# Mutations in a minibinder designed against an anti-sigma factor antagonist

The target is an anti-sigma factor antagonist from Bacillota.

Target sequence: MKHTINVNENRAMVLLKDKMYVHDASLLRDDLLTVIDQGVTKITIDLSALSYIDSSGLGTLVTINKRTKEKNGRLVLTGAQGLPSELLKRTRLDRVFTIE

Starting binder sequence: SEEALRKILKEIIGEDEDINEMLYAILVEVYGVTPEMFNPELAEALKEVIKKEGETAKEMKEAKGDKKKMNKALDKMEKAFEKLEEVVEEINNQ

Predicted complex (target, then binder):
Amino acid sequence: MKHTINVNENRAMVLLKDKMYVHDASLLRDDLLTVIDQGVTKITIDLSALSYIDSSGLGTLVTINKRTKEKNGRLVLTGAQGLPSELLKRTRLDRVFTIE
Amino acid sequence: SEEALRKILKEIIGEDEDINEMLYAILVEVYGVTPEMFNPELAEALKEVIKKEGETAKEMKEAKGDKKKMNKALDKMEKAFEKLEEVVEEINNQ
Repeated sequence: MKHTINVNENRAMVLLKDKMYVHDASLLRDDLLTVIDQGVTKITIDLSALSYIDSSGLGTLVTINKRTKEKNGRLVLTGAQGLPSELLKRTRLDRVFTIE
Repeated sequence: SEEALRKILKEIIGEDEDINEMLYAILVEVYGVTPEMFNPELAEALKEVIKKEGETAKEMKEAKGDKKKMNKALDKMEKAFEKLEEVVEEINNQ
């Protein structure tokens, strides 16, 4: 998987595609922590094209969510379907994230 | 305190930072767990969640998209989370 990040002013739009494994999650974490440190305060992560994520990927999203909150920003997940949607619900992480 | 709870979780969960962050968020933000709430039953329920999470991760990889196998793995993991929630509710009702 390669994610895409489009930054405009203080906002970032992130598209995740296909399958996210541990290596993919590590790259995403590094990119988004950098973007947050550069002043982005609103991150939208679009999950609509994502077909697979595991607990390592979910934990990575939690870490990014935490860092965003520490910088007084917010992270929003959108478009979850299939397995990612089921994992968010069954782990109760749908109550941790802001999901639109 | 956050430091006390994270120390307890590292002893139970181990050193996997992604799993630690995930479970910390669930315990605190969803269930409101504090360090004082930990007893052997809560620790055992959490160990079962970690065990089922690891088994589910392996089974989902091995399923290679087989929906029946993936759903079976997810059901087992969800039962462990349901037990964890049940134990937390028992502690809060005391």

All structures are computed, and each effect comes from comparing predictions rather than measurements.

## E85R

In silico, E85R should lower affinity for the target. Binder Glu85, on helix 4, forms a salt bridge with target Arg92, whereas arginine puts a like charge beside it. Losing this pairing probably contributes, although the bridge from binder Glu29 to target Lys69 also disappears. The starting design remains the parent.

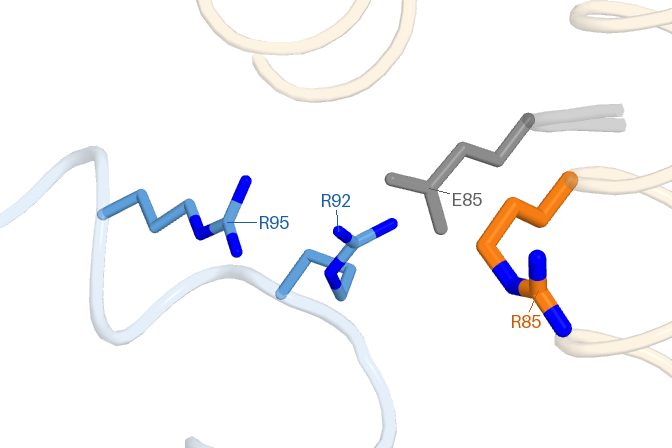
E85R beside target Arg92 and Arg95, with the old side chain in gray, the new one in orange and target residues in blue. Each close-up shows one of several predicted models, with close polar atoms joined by dashes; the discussion ignores those that don't recur across predictions.

## I26H

Predicted affinity for the I26H variant drops sharply. Binder Ile26, on helix 2, rests against target Thr91 and Leu93. Histidine keeps these contacts and adds a hydrogen bond to the Thr91 backbone, which apparently cannot compensate for placing a polar ring where an aliphatic side chain fits.

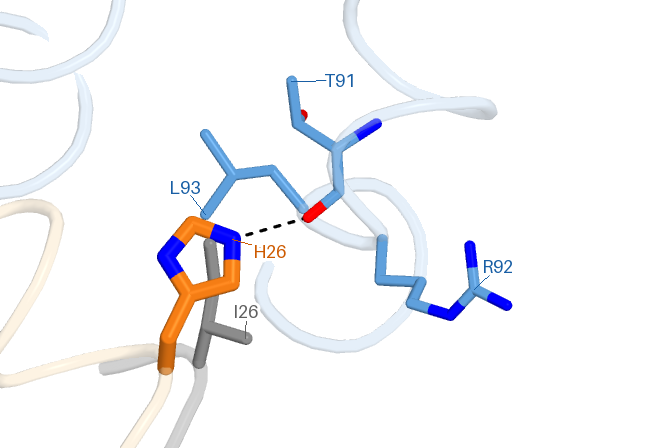
I26H with target Thr91, Arg92 and Leu93.

## E53D

E53D is of interest because it is predicted to improve binding. On binder helix 3, aspartate preserves the hydrogen bond to target Ser55 but gives up glutamate's packing against it. Elsewhere, binder Met77 gains contact with target Leu87. The shorter side chain may let the surfaces settle together more easily. This variant becomes the parent.

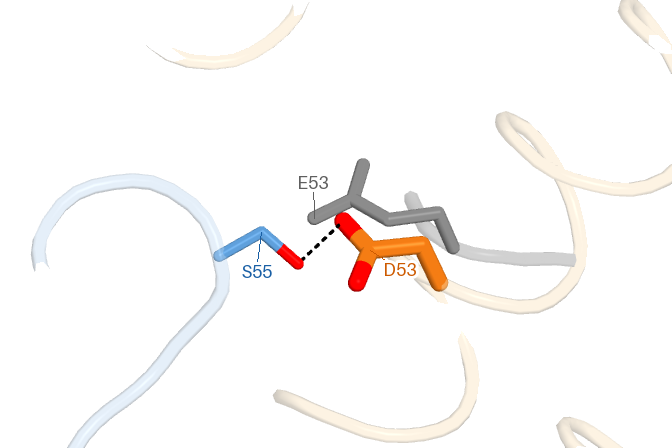
E53D beside target Ser55.

## I19N

In silico, I19N should greatly weaken binding. Binder Ile19, on helix 2, lies against target Ser55, which asparagine only grazes. Binder Ile26 also loses contact with target Thr91, and binder Glu29 its bridge to target Lys69, suggesting that nonpolar bulk here helps seat the helix.

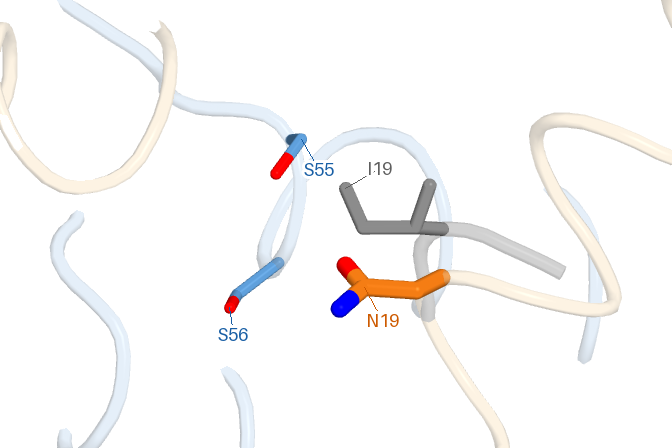
I19N with target Ser55 and Ser56.

## F81Y

Predicted affinity for the F81Y variant stays about the same. Either ring on binder helix 4 sits against target Thr91, and the added hydroxyl finds no hydrogen-bonding partner on the target. The shared ring probably supplies what is needed, and the parent keeps Phe81.

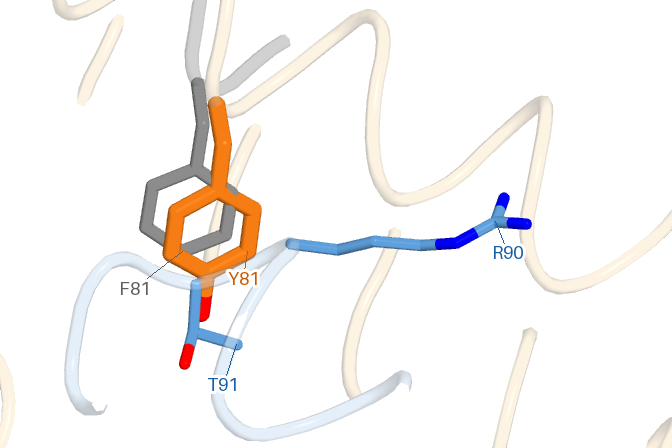
F81Y near target Arg90 and Thr91.

## L74F

L74F is worth noting because it leaves modelled binding essentially unchanged. Binder Leu74, on helix 4, contacts target Leu83, Glu86, Leu87 and Arg90. Phenylalanine exchanges Arg90 for target Tyr52, while binder helix 2 loses contacts with target Lys69, Leu93 and Val96. Gains and losses may cancel, and the mutation is not kept.

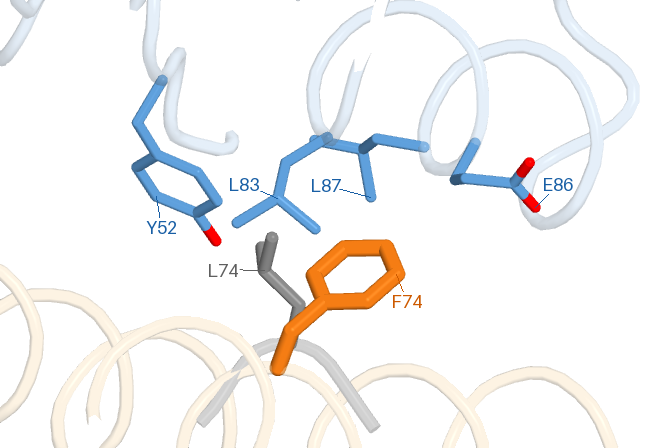
L74F among target Tyr52, Leu83, Glu86 and Leu87, with the parent overlaid on the new pose.

## R6V+D18K

In silico, R6V+D18K should reduce affinity. On binder helix 1, valine removes the positive charge near target Lys66 and makes no stable contact. On helix 2, lysine replaces the Asp18 salt bridge to target Arg29 with a like-charge pairing and loses the hydrogen bond to target Thr60. Repulsion is a plausible cause, but neither mutation is tested alone.

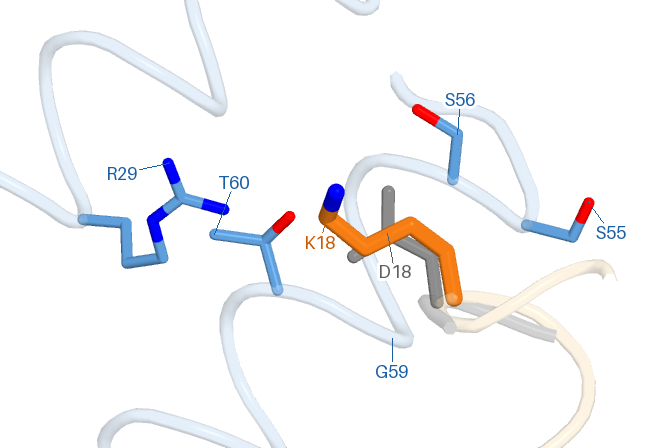
D18K with target Arg29, Ser56, Gly59 and Thr60.

## R6K+D18A

Predicted affinity for the R6K+D18A variant roughly matches the parent's. Binder Lys6 keeps a positive charge near target Lys66. Binder Ala18 still touches target Ser56 and Gly59 but cannot bond to Arg29 or Thr60. Those polar interactions therefore seem dispensable, unless R6K masks their loss. Neither mutation is carried forward.

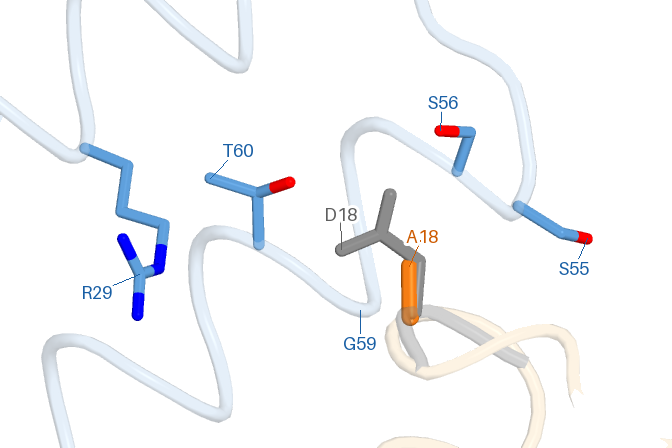
D18A with target Arg29, Ser56, Gly59 and Thr60.

## I19S

I19S is informative because it is expected to impair binding severely. Like asparagine, serine scarcely reaches target Ser55, and binder Leu74 again loses contact with target Glu86. Both polar replacements point to a need for isoleucine's hydrophobic bulk, perhaps partly to support the binder's own fold.

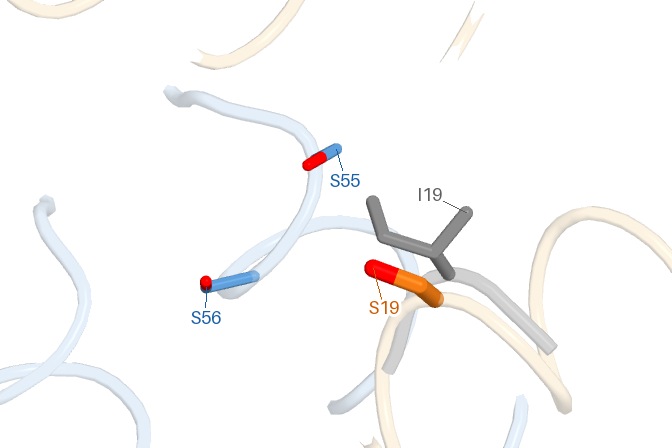
I19S beside target Ser55 and Ser56.

## E29K

In silico, E29K should lower affinity for the target. Binder Glu29, on helix 2, pairs with target Lys69 and leans on Val96. Lysine retains the Val96 contact but presents a like charge to Lys69, so the lost attraction is the likely cost.

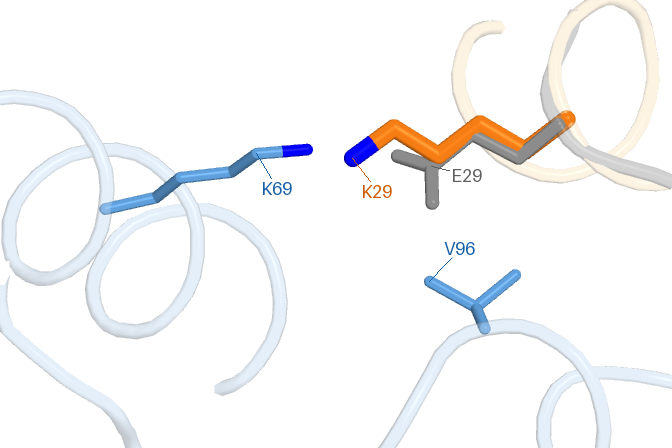
E29K with target Lys69 and Val96.

## E29W

Predicted affinity for the E29W variant falls steeply. Tryptophan forfeits the salt bridge to target Lys69 and, despite its size, only brushes Val96. Binder Leu74 also loses packing against target Glu86 and Arg90, suggesting a disturbance that spreads to helix 4.

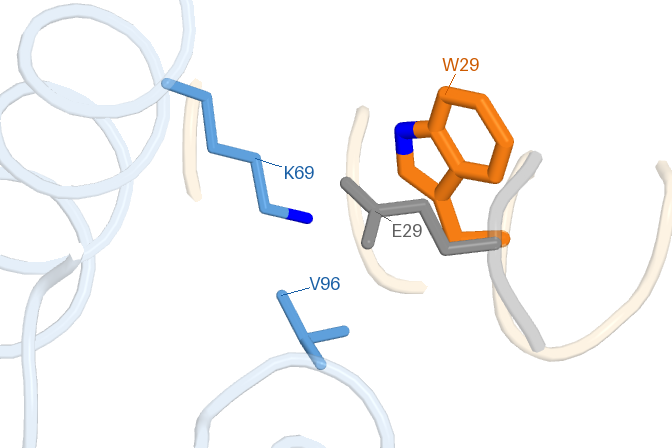
E29W near target Lys69 and Val96.

## I26F

I26F merits attention because it greatly weakens computed binding. Phenylalanine leaves target Thr91 and Leu93 and lies against Arg92, which binder Val30 no longer contacts. Together with I26H, this suggests that the site accommodates rings poorly, whether polar or hydrophobic.

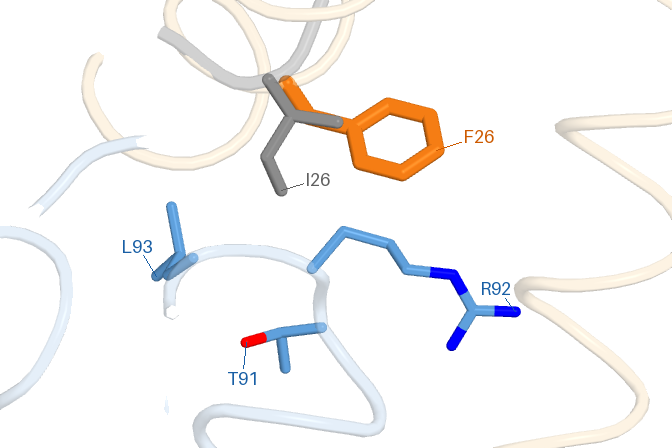
I26F with target Thr91, Arg92 and Leu93.

## E29I

In silico, E29I should lower affinity substantially. Isoleucine maintains contact with target Val96 but cannot pair with Lys69, so hydrophobic packing seems no substitute for the carboxylate. Charge alone does not explain why isoleucine and tryptophan fare worse than lysine; a long, flexible side chain may also matter.

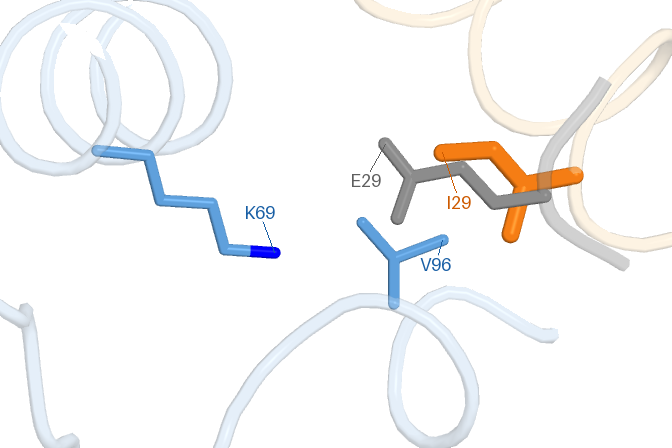
E29I beside target Lys69 and Val96.

## M22F

Predicted affinity for the M22F variant goes down markedly. Binder Met22, on helix 2, nestles against target Ser55, Leu58 and Leu93. Phenylalanine also reaches Thr91, but binder Glu29, Met60 and Leu74 lose contacts with target Lys69, Leu83 and Glu86, respectively. The rigid ring may push other parts of the interface out of place.

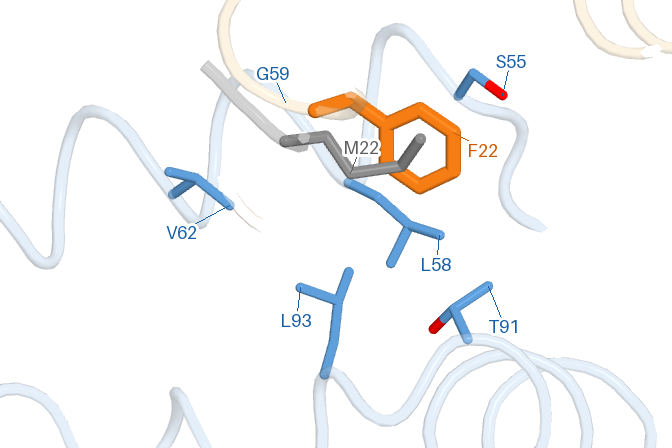
M22F among target Ser55, Leu58, Thr91 and Leu93.

## D53S

D53S is worth a look because it hardly moves predicted binding. Serine loses the hydrogen bond to target Ser55, while binder Asp18 gains one to target Thr63 and other helix 2 contacts rearrange. Either these shifts compensate, or a short side chain matters more here than the bond. The parent retains Asp53.

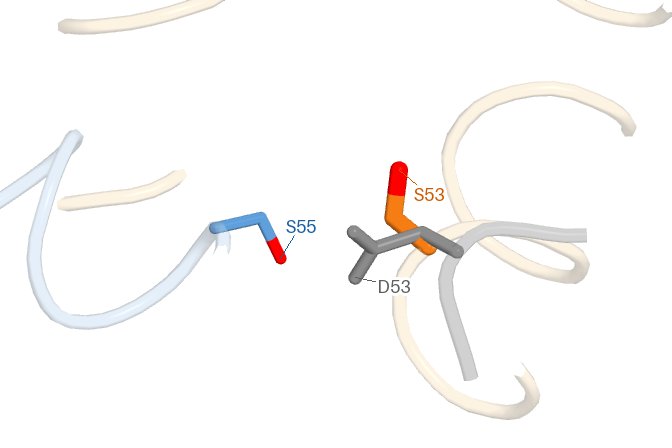
D53S next to target Ser55.

## E29Q+E78R

In silico, E29Q+E78R should sharply reduce affinity. Binder Gln29 still touches target Val96 but lacks the bridge to Lys69. On binder helix 4, Glu78 pairs with target Arg90 and Arg92; arginine instead pairs with target Glu86 and brings a like charge to Arg90, which also loses its bridge to binder Asp75. Both mutations remove complementary charges, and their effects cannot be separated.

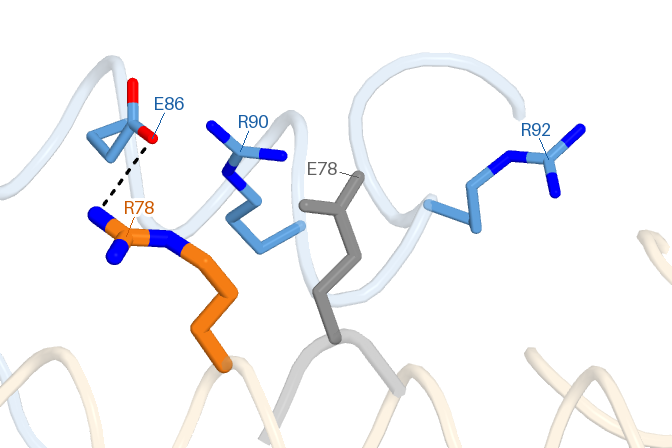
E78R with target Glu86, Arg90 and Arg92.

## E85S

Predicted affinity for the E85S variant falls far below the parent's. Serine loses the bridge to target Arg92 without forming any lasting contact, and binder Val30 parts from target Arg95. Removing the acid thus appears costly even without introducing repulsion.

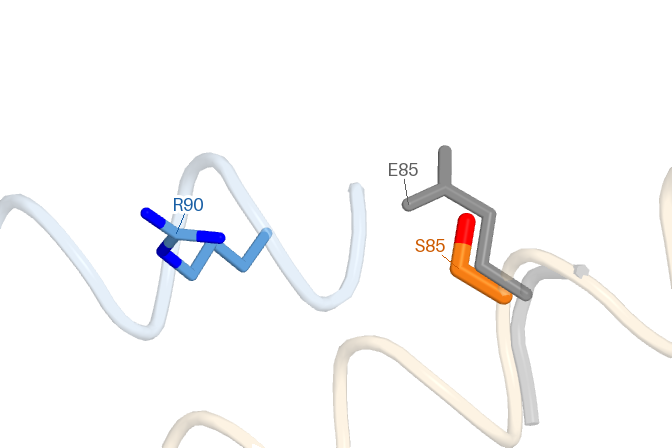
E85S with target Arg90, the parent superimposed on the new pose.

## M22I+I26L

M22I+I26L is of interest because it improves modelled binding. Binder Ile22 keeps methionine's contacts with target Ser55, Leu58 and Leu93 and adds Gly59. Binder Leu26 stays on target Leu93 and trades Thr91 for Arg92. Binder Glu85 gains a bridge to target Arg95, although binder Asp18, Glu29 and Val30 lose some contacts.

Reshaping these side chains while keeping them aliphatic may refine the fit, but neither mutation can be credited alone. This variant becomes the parent.

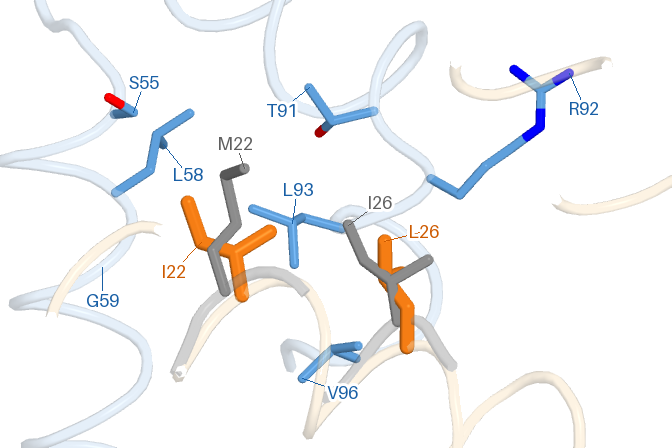
M22I+I26L among target Ser55, Leu58, Gly59, Thr91, Arg92 and Leu93.

## A25I+L74W

In silico, A25I+L74W should greatly lower affinity. On binder helix 2, Ile25 keeps alanine's contact with target Val96 and adds Val62. Binder Trp74, like leucine, meets target Leu83, Leu87 and Arg90, while binder Met77 loses Leu87. Crowding at either position is possible, but the contacts do not clearly explain so large a drop. The parent is unchanged.

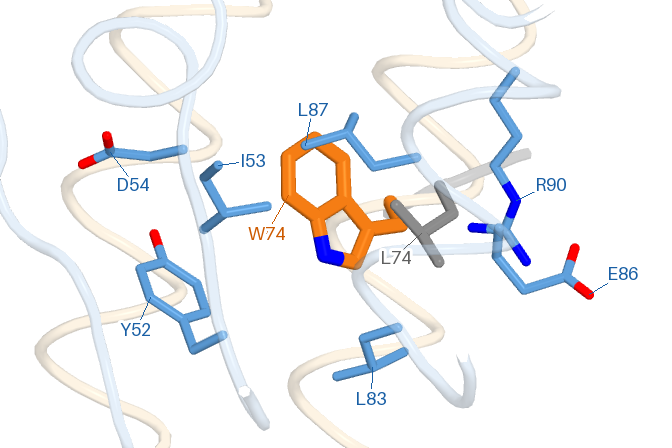
L74W among target Tyr52, Leu83, Glu86, Leu87 and Arg90.

## Final design and target preferences

The best design carries M22I+I26L+E53D. It is predicted to bind better than the starting design, and its interface is modelled with confidence.

Final binder sequence: SEEALRKILKEIIGEDEDINEILYALLVEVYGVTPEMFNPELAEALKEVIKKDGETAKEMKEAKGDKKKMNKALDKMEKAFEKLEEVVEEINNQ

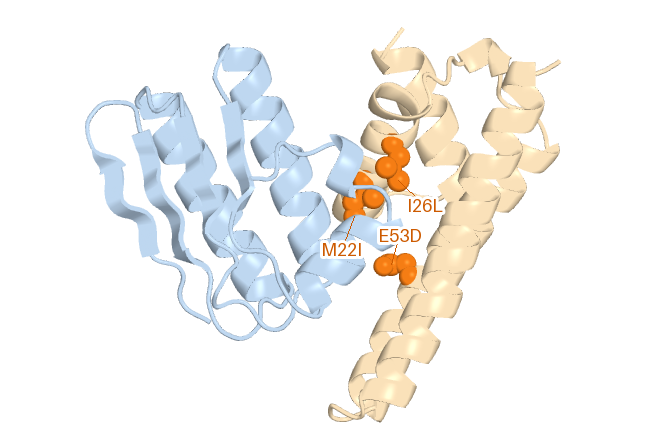
The final complex, with the target in pale blue, the binder in pale orange and the M22I+I26L+E53D side chains as orange spheres.

The predictions favor aliphatic side chains on binder helix 2, facing the target surface around Ser55, Leu58, Gly59 and Leu93. Ile22 with Leu26 is the best pairing tried, and rings at either position are strongly disfavored. Binder Ile19 is best retained: polar replacements fare very poorly, even though it is not among the final design's direct contacts.

Around this core, the predictions favor acids opposite the target's basic residues. Binder Glu29 pairs with target Lys69, while binder Asp75, Glu78, Glu82 and Glu85 meet the target patch of Arg90, Arg92 and Arg95. Single mutations support keeping Glu29 and Glu85, where neutral and positive replacements alike lower computed affinity.

Other binder positions appear more tolerant. Position 53 favors a short side chain, either aspartate or serine, position 81 accepts phenylalanine or tyrosine, and position 74 accepts leucine or phenylalanine against target Leu83 and Leu87. On the weaker evidence of paired mutations, the predictions allow alanine at binder position 18 but disfavor lysine there, arginine at 78, and enlarging positions 25 and 74 together.